Interviewer: The nanobody covers a helical surface and the adjoining C-terminal tail of a DUF2017 family protein from Microbacteriaceae.

The target sequence is: MNLTTERLIKLRADAQLERDTFLEHRVRMGEDPSVAYDLVPQVDELVVLTLRDEMLEERGQLAEYELARLAASSGSADADVHRANADRVEFELLREIAESVPELTVAVWRSADRLDL

The starting nanobody is: QVQLQESGGGLVQSGGSLRLSCAASRNSSSIEMAGWYRQAPGNQRELVASITNGGVTFYVDSVKGRFTISRDIAENTVYLQMNSLNPEDTAVYYCKGYFISGGEFRFYWGKGTQVTVSS

Folding the sequences together gives this model.
């Protein structure tokens, strides 16, 4: 992945709008604003999630990844296998983002922590 | 089961140097990505530096130019060379390592090693 400075600026701007929407929604639902700020992902964490989804889509894998995450949360006997597969895919994408865009490395590690990776 | 063992912490005077090591147990696969974190009393644990299996390094601004992360692939060990230490670097340092073995993804934290920098 080759990320230009202009693209990163655009991703951050879009992520800021998304973050503002998440915060407004949580506060509207009655959450304490200080708690809401702590629970909503930071701007660069949202950028990382957007890049992950774009990489999956470019590779034709987004639907499969989303179905694996849904199956991983099921009560089925195969849930653990689906979780392990989805976790591996997610880790490989996060590592690639950190290698390609060192500026996002803190956000990559924070995203991994939120996912219990 | 992988275990990560940190070593190399201790007491050092301001301006001094320490080298931390994080060794993965012998039965482990190669480290795919590793990070050093630190936690000072009363603070949250924070990332300090990281390295990928492709050799790409990252440093937070507060340590850039003073700390160097590296790895020895043959020994499956990650190092943090810490130079020009100051009292604000005092913390417990933890390594976190990511592993893929037999198609399975795993991560582990080390137990931590204390670094104390006296003025």
């Amino acid at each position: 992945m080759n990320l230009t400075t202009e693209r990163l600026i655009k991703l951050r701007a879009d992520a800021q709008l998304e973050r503002d929407t998440f915060l407004e929604h949580r506060v509207r639902m009655g959450e304490d604003p200080s708690v809401a700020y702590d629970l909503v992902p930071q701007v660069d964490e949202l950028v990382v999630l957007t890049l992950r989804d774009e990489m999956l889509e470019e590779r034709g894998q987004l639907a499969e990844y989303e179905l694996a995450r849904l199956a991983a949360s099921s009560g089925s006997a195969d849930a653990d296998v689906h979780r392990a597969n989805a976790d591996r895919v997610e880790f490989e994408l996060l590592r690639e983002i950190a290698e390609s865009v060192p500026e996002l490395t803190v956000a990559v590690w924070r995203s991994a922590d939120r996912l219990d990776l | 089961q992988v275990q990560l063992q940190e070593s190399g912490g201790g007491l050092v005077q301001s301006g001094g140097s320490l080298r931390l090591s994080c060794a993965a147990s012998r039965n482990s696969s190669s480290i795919e990505m590793a990070g050093w974190y630190r936690q000072a009393p009363g603070n949250q644990r924070e990332l300090v530096a990281s390295i990928t299996n492709g050799g790409v390094t990252f440093y937070v601004d507060s340590v850039k130019g003073r700390f160097t992360i590296s790895r020895d692939i043959a020994e499956n060990t990650v190092y943090l060379q810490m130079n020009s230490l100051n009292p604000e670097d005092t913390a417990v340092y933890y390594c976190k390592g990511y592993f893929i073995s037999g198609g399975e993804f795993r991560f582990y934290w080390g137990k931590g090693t204390q670094v104390t920098v006296s003025s």

How should we read the results?

Designer: Every structure and binding outcome here is computed, with nothing measured. Numbering runs sequentially along each chain, without an antibody scheme. Each step makes swaps in the working design, the best binder so far, and is compared with it.

Interviewer: What does T52K/N53S/G103R do?

Designer: It is predicted to destabilize the complex severely, leaving no reliable pose. In CDR2, T52 hydrogen-bonds to target E99 and, like N53, rests against target R95. G103 in CDR3 grazes target R88. New positive charges near those arginines could be repelled, though no swap is isolated.

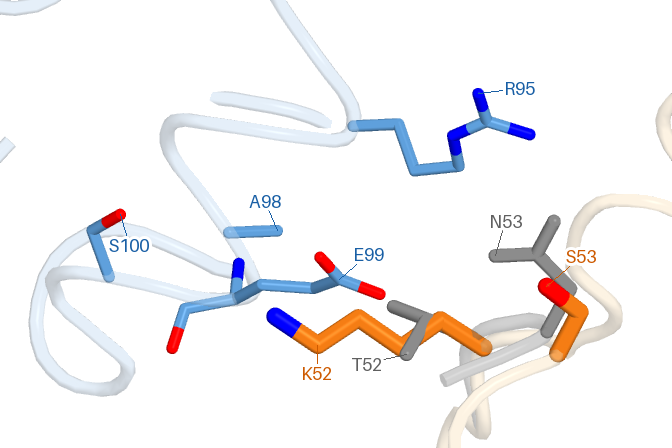
T52K/N53S overlaid on the earlier pose near target R95 and E99, with old side chains gray, new ones orange and target residues blue. Dashes in these pictures mark polar contacts in a single prediction; the description keeps to bonds found in a majority of the models.

Interviewer: And A34M, in CDR1?

Designer: Predicted affinity increases greatly, so this becomes the working design. The contacts don't explain it: alanine and methionine both merely brush target W109, and some packing elsewhere disappears. The longer side chain may support the nanobody's own fold.

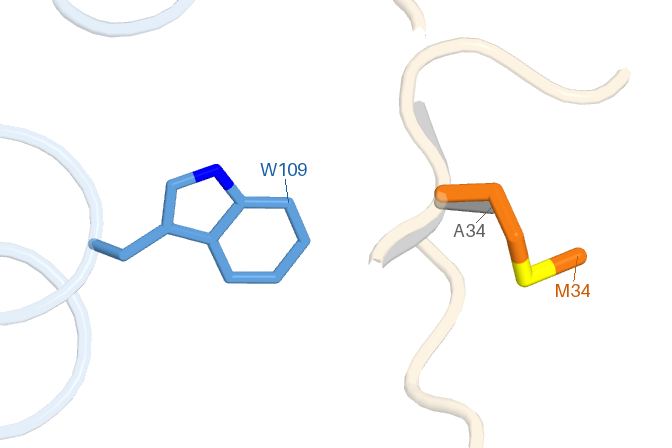
A34M beside target W109.

Interviewer: What about Y98A/F105P/F107Y, in CDR3?

Designer: It scores below the working design. Alanine keeps Y98's contacts with target F91 and W109 but loses both packing and a backbone hydrogen bond to target L117. Proline retains F105's partners, while Y107 gains neighbors but also leaves L117. A looser hold on the tail may be the cost.

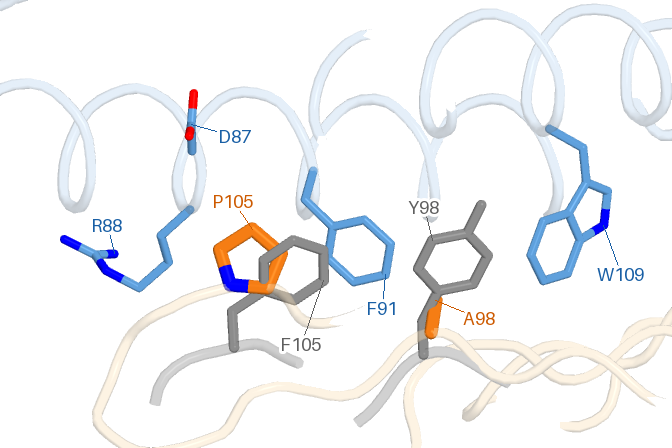
F105P/Y98A near target D87, R88, F91 and W109, with the old binder overlaid on the new pose.

Interviewer: And Y98P/F105P/F107Y?

Designer: Predicted affinity decreases. Neither proline keeps steady contact with the target, whereas the rings they replace both lie against its F91. Y107 hydrogen-bonds to the backbone of target A112, apparently too little compensation.

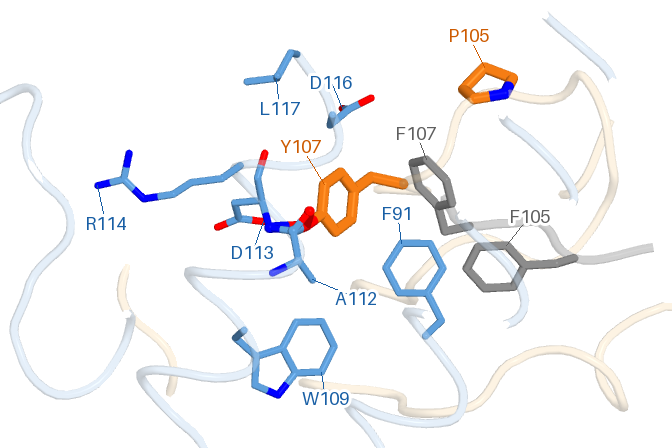
F107Y/F105P near target F91, A112, D116 and L117.

Interviewer: How does G35K/S50T/G103K fare?

Designer: It is predicted to be very harmful, and no convincing pose emerges. Binder G35 and S50 both border target W109, so larger side chains may crowd that ring. Lysine at 103 could also repel target R88.

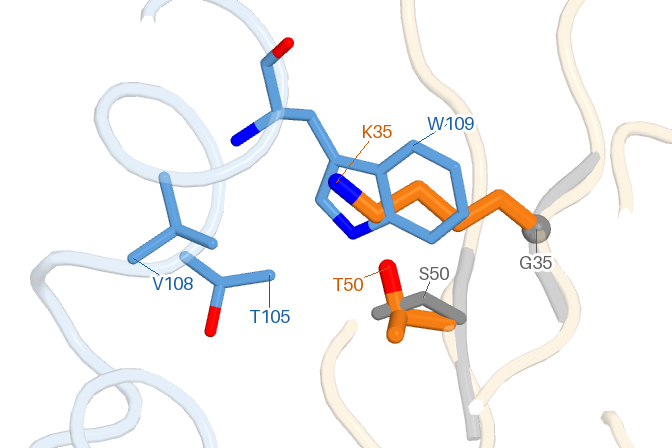
S50T/G35K overlaid on the earlier pose near target T105, V108 and W109.

Interviewer: What happens with V56A/Y98T/G103H?

Designer: Predicted affinity drops sharply, with the binder's placement uncertain. V56 normally leans on target E99, and Y98 spans target F91, W109 and L117. Shrinking both plausibly strips away packing, while histidine may restrict a loop that glycine leaves flexible.

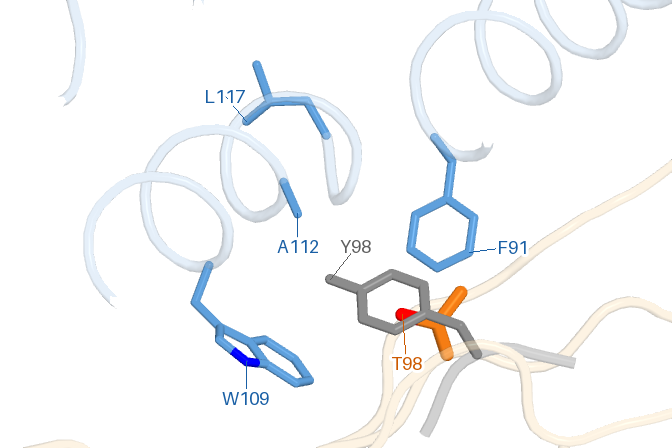
Y98T near target F91, W109, A112 and L117.

Interviewer: And E104R alone?

Designer: It scores below the working design. Neither side chain touches the target steadily from this CDR3 position, and binder F105 even regains contact with target L117, so the contacts offer no explanation.

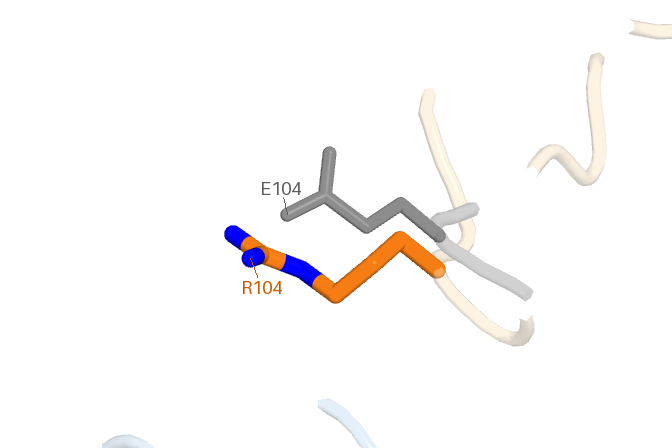
E104R, with no target residue close enough to draw.

Interviewer: What about E32Y/N53S/F107E?

Designer: It is predicted to destabilize the complex considerably. Tyrosine trades E32's salt bridge with target R95 for a hydrogen bond and packing, and serine loses N53's hydrogen bond to that arginine. Glutamate abandons F107's packing on the tail and sits near target D113, where like charges probably repel.

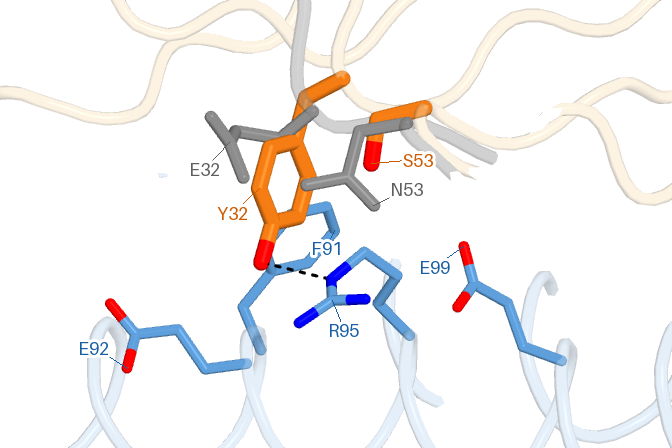
E32Y/N53S near target F91, E92, R95 and E99.

Interviewer: And E32Y/F58N/F107E?

Designer: Predicted affinity falls steeply, and no dependable pose remains. Besides repeating two of the previous swaps, this removes the CDR2 ring that covers target T105 and V106. Small, polar asparagine is probably a poor substitute there.

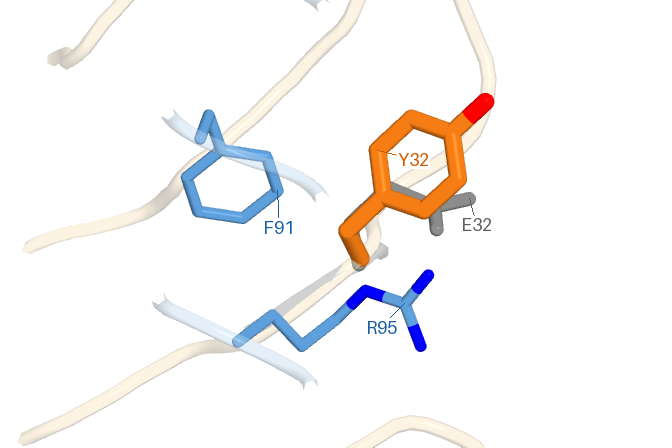
E32Y overlaid on the earlier pose near target F91 and R95.

Interviewer: How about F58K/Y98R/F105V?

Designer: It scores far below the working design, without a trustworthy pose. Aromatic rings that cover target V106, W109 and F91 give way to two positive charges and a small valine. Charges are costly to bury against such greasy surfaces, which may contribute.

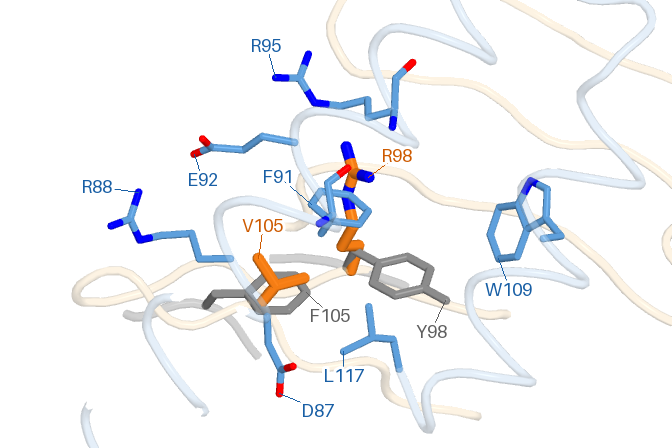
Y98R/F105V overlaid on the earlier pose near target R88, F91, W109 and L117.

Interviewer: What does E32D/G35A/K96P do?

Designer: It is predicted to be strongly harmful, with no clear pose. Aspartate has less reach toward target R95, and alanine adds bulk beside target W109. Proline removes the lysine that lies on W109 and, in the starting design, pairs with target D113; it may also distort the base of CDR3.

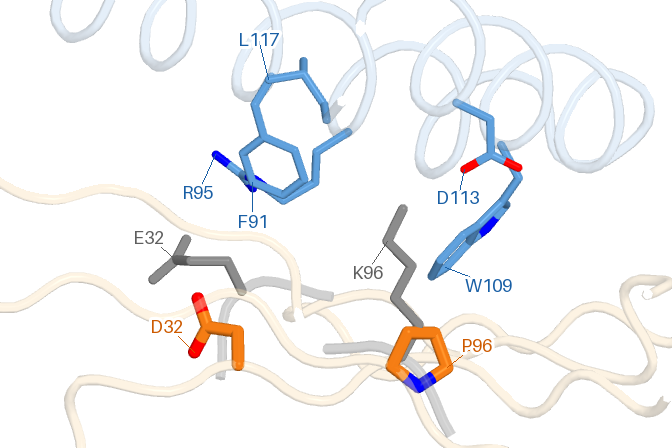
K96P/E32D overlaid on the earlier pose near target R95, W109 and D113.

Interviewer: And E104R/F105L/F107Q?

Designer: This is predicted to stabilize the complex, and all three swaps carry forward. R104 now forms a salt bridge with target D80 and touches target A84. Leucine keeps F105's contact with target F91, leaving D87 and R88 while reaching L117. Glutamine replaces F107's packing with a hydrogen bond to L117's backbone, as binder K96 and Y98 lose theirs. Since E104R alone scores lower, the gain seems to need one or both of the other swaps.

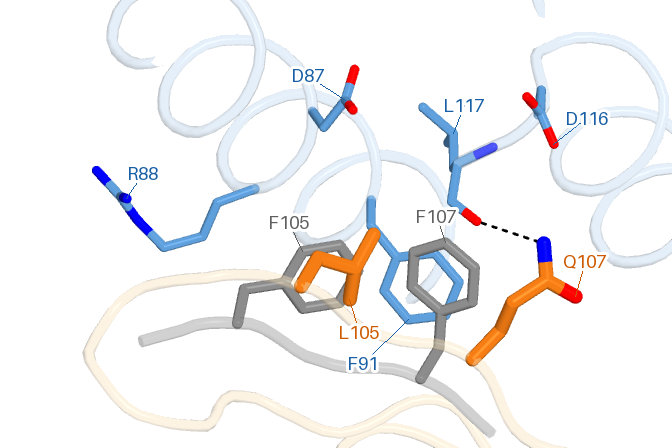
F105L/F107Q near target D87, R88, F91, D116 and L117.

Interviewer: What about G35S/L105I/Q107L?

Designer: Predicted affinity decreases greatly, and the binder adopts a different pose. S35 hydrogen-bonds to target E18, while I105 and L107 meet target P41 and L49. Crowding at target W109 or losing glutamine's hydrogen bond to the tail could disfavor the original site.

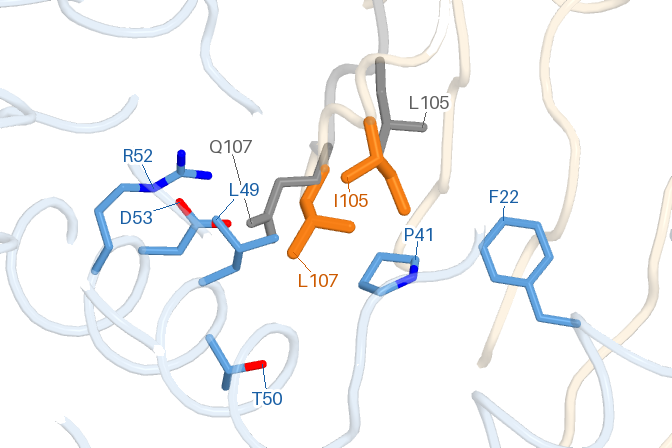
L105I/Q107L near target P41 and L49, with the old binder overlaid on the new pose.

Interviewer: And R104N?

Designer: It is predicted to be harmless, scoring about level, so the working design keeps arginine. Asparagine loses the salt bridge to target D80 and only skims target A84, while binder L105 picks up target D87. That bridge therefore looks dispensable.

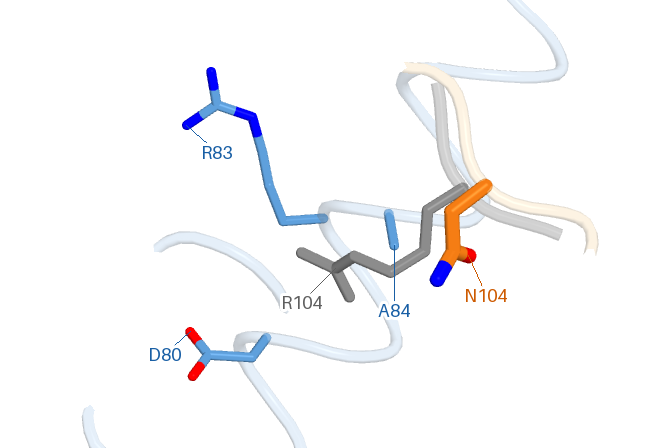
R104N near target D80, R83 and A84.

Interviewer: How does Y98L fare?

Designer: It is predicted to be harmful. Leucine still touches target F91 and W109 but misses A112, which tyrosine reaches, and binder Q107 loses its hydrogen bond to the tail. Being hydrophobic seems insufficient here; the ring's length and flatness probably matter.

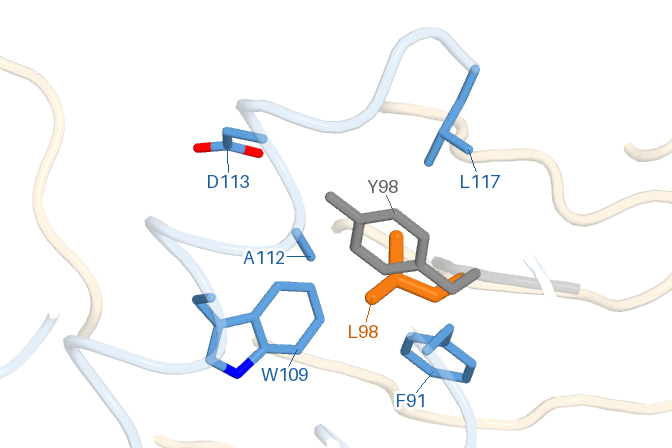
Y98L near target F91, W109 and A112.

Interviewer: And I100W, in CDR3?

Designer: It scores below the working design. Tryptophan keeps isoleucine's contact with target R88 and adds F91, but hydrogen bonds from binder S50 to target W109 and binder Q107 to target L117 vanish. The bulky ring may nudge the interface out of alignment.

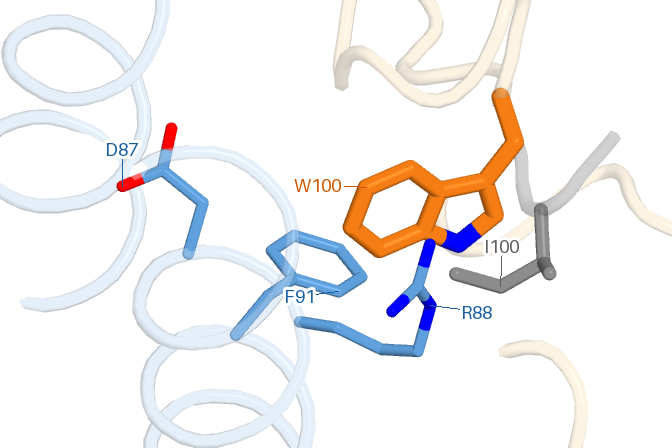
I100W near target D87, R88 and F91.

Interviewer: What about M33R?

Designer: It is predicted to destabilize the complex drastically, and no credible pose survives. This CDR1 methionine nestles against target F91 and W109. Arginine would put a charge into that hydrophobic patch, close to the target's positive R95, a likely reason for the loss.

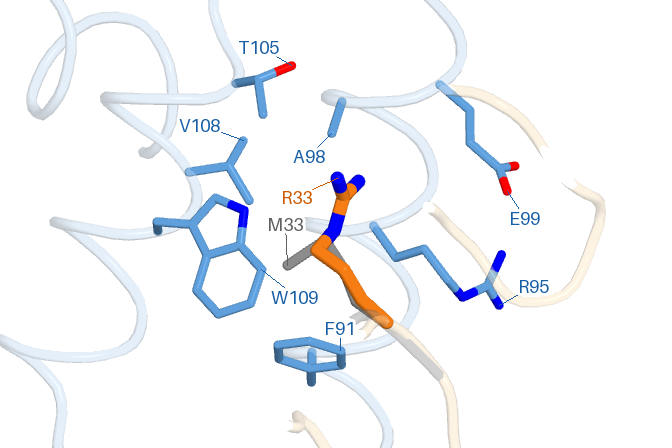
M33R overlaid on the earlier pose near target F91, R95 and W109.

Interviewer: Which design comes out best overall?

Designer: The one carrying A34M/E104R/F105L/F107Q. It scores far above the start, with a confidently predicted interface.

Its sequence is: QVQLQESGGGLVQSGGSLRLSCAASRNSSSIEMMGWYRQAPGNQRELVASITNGGVTFYVDSVKGRFTISRDIAENTVYLQMNSLNPEDTAVYYCKGYFISGGRLRQYWGKGTQVTVSS

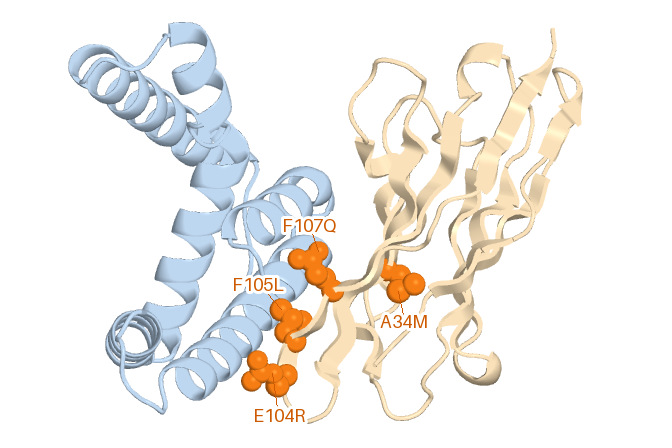
The whole final complex, with the target pale blue, the binder pale orange and side chains that differ from the start as orange spheres.

Interviewer: So what does this target want from a binder?

Designer: The predictions favor hydrophobic cover over target F91 and W109. Binder M33 and Y98 span both, with the best evidence from single swaps: keep a flexible, uncharged chain at 33 and an aromatic ring at 98. L105 adds cover on F91, framework Y37 and L47 flank W109, and F58 covers target V106. Methionine at binder position 34 is strongly favored despite little direct contact.

Around that core, the favored design offers polar partners: binder E32 and N53 for target R95, T52 and the G54 backbone for target E99, S50 for target W109, and Q107 for the backbone of target L117. Binder position 104 accepts arginine or asparagine.

The predictions argue against charge in the hydrophobic patch and tryptophan at binder position 100. More tentatively, since these swaps only appear in groups, they discourage prolines in CDR3, an acid at 107 and replacing the glycines at 35 and 103.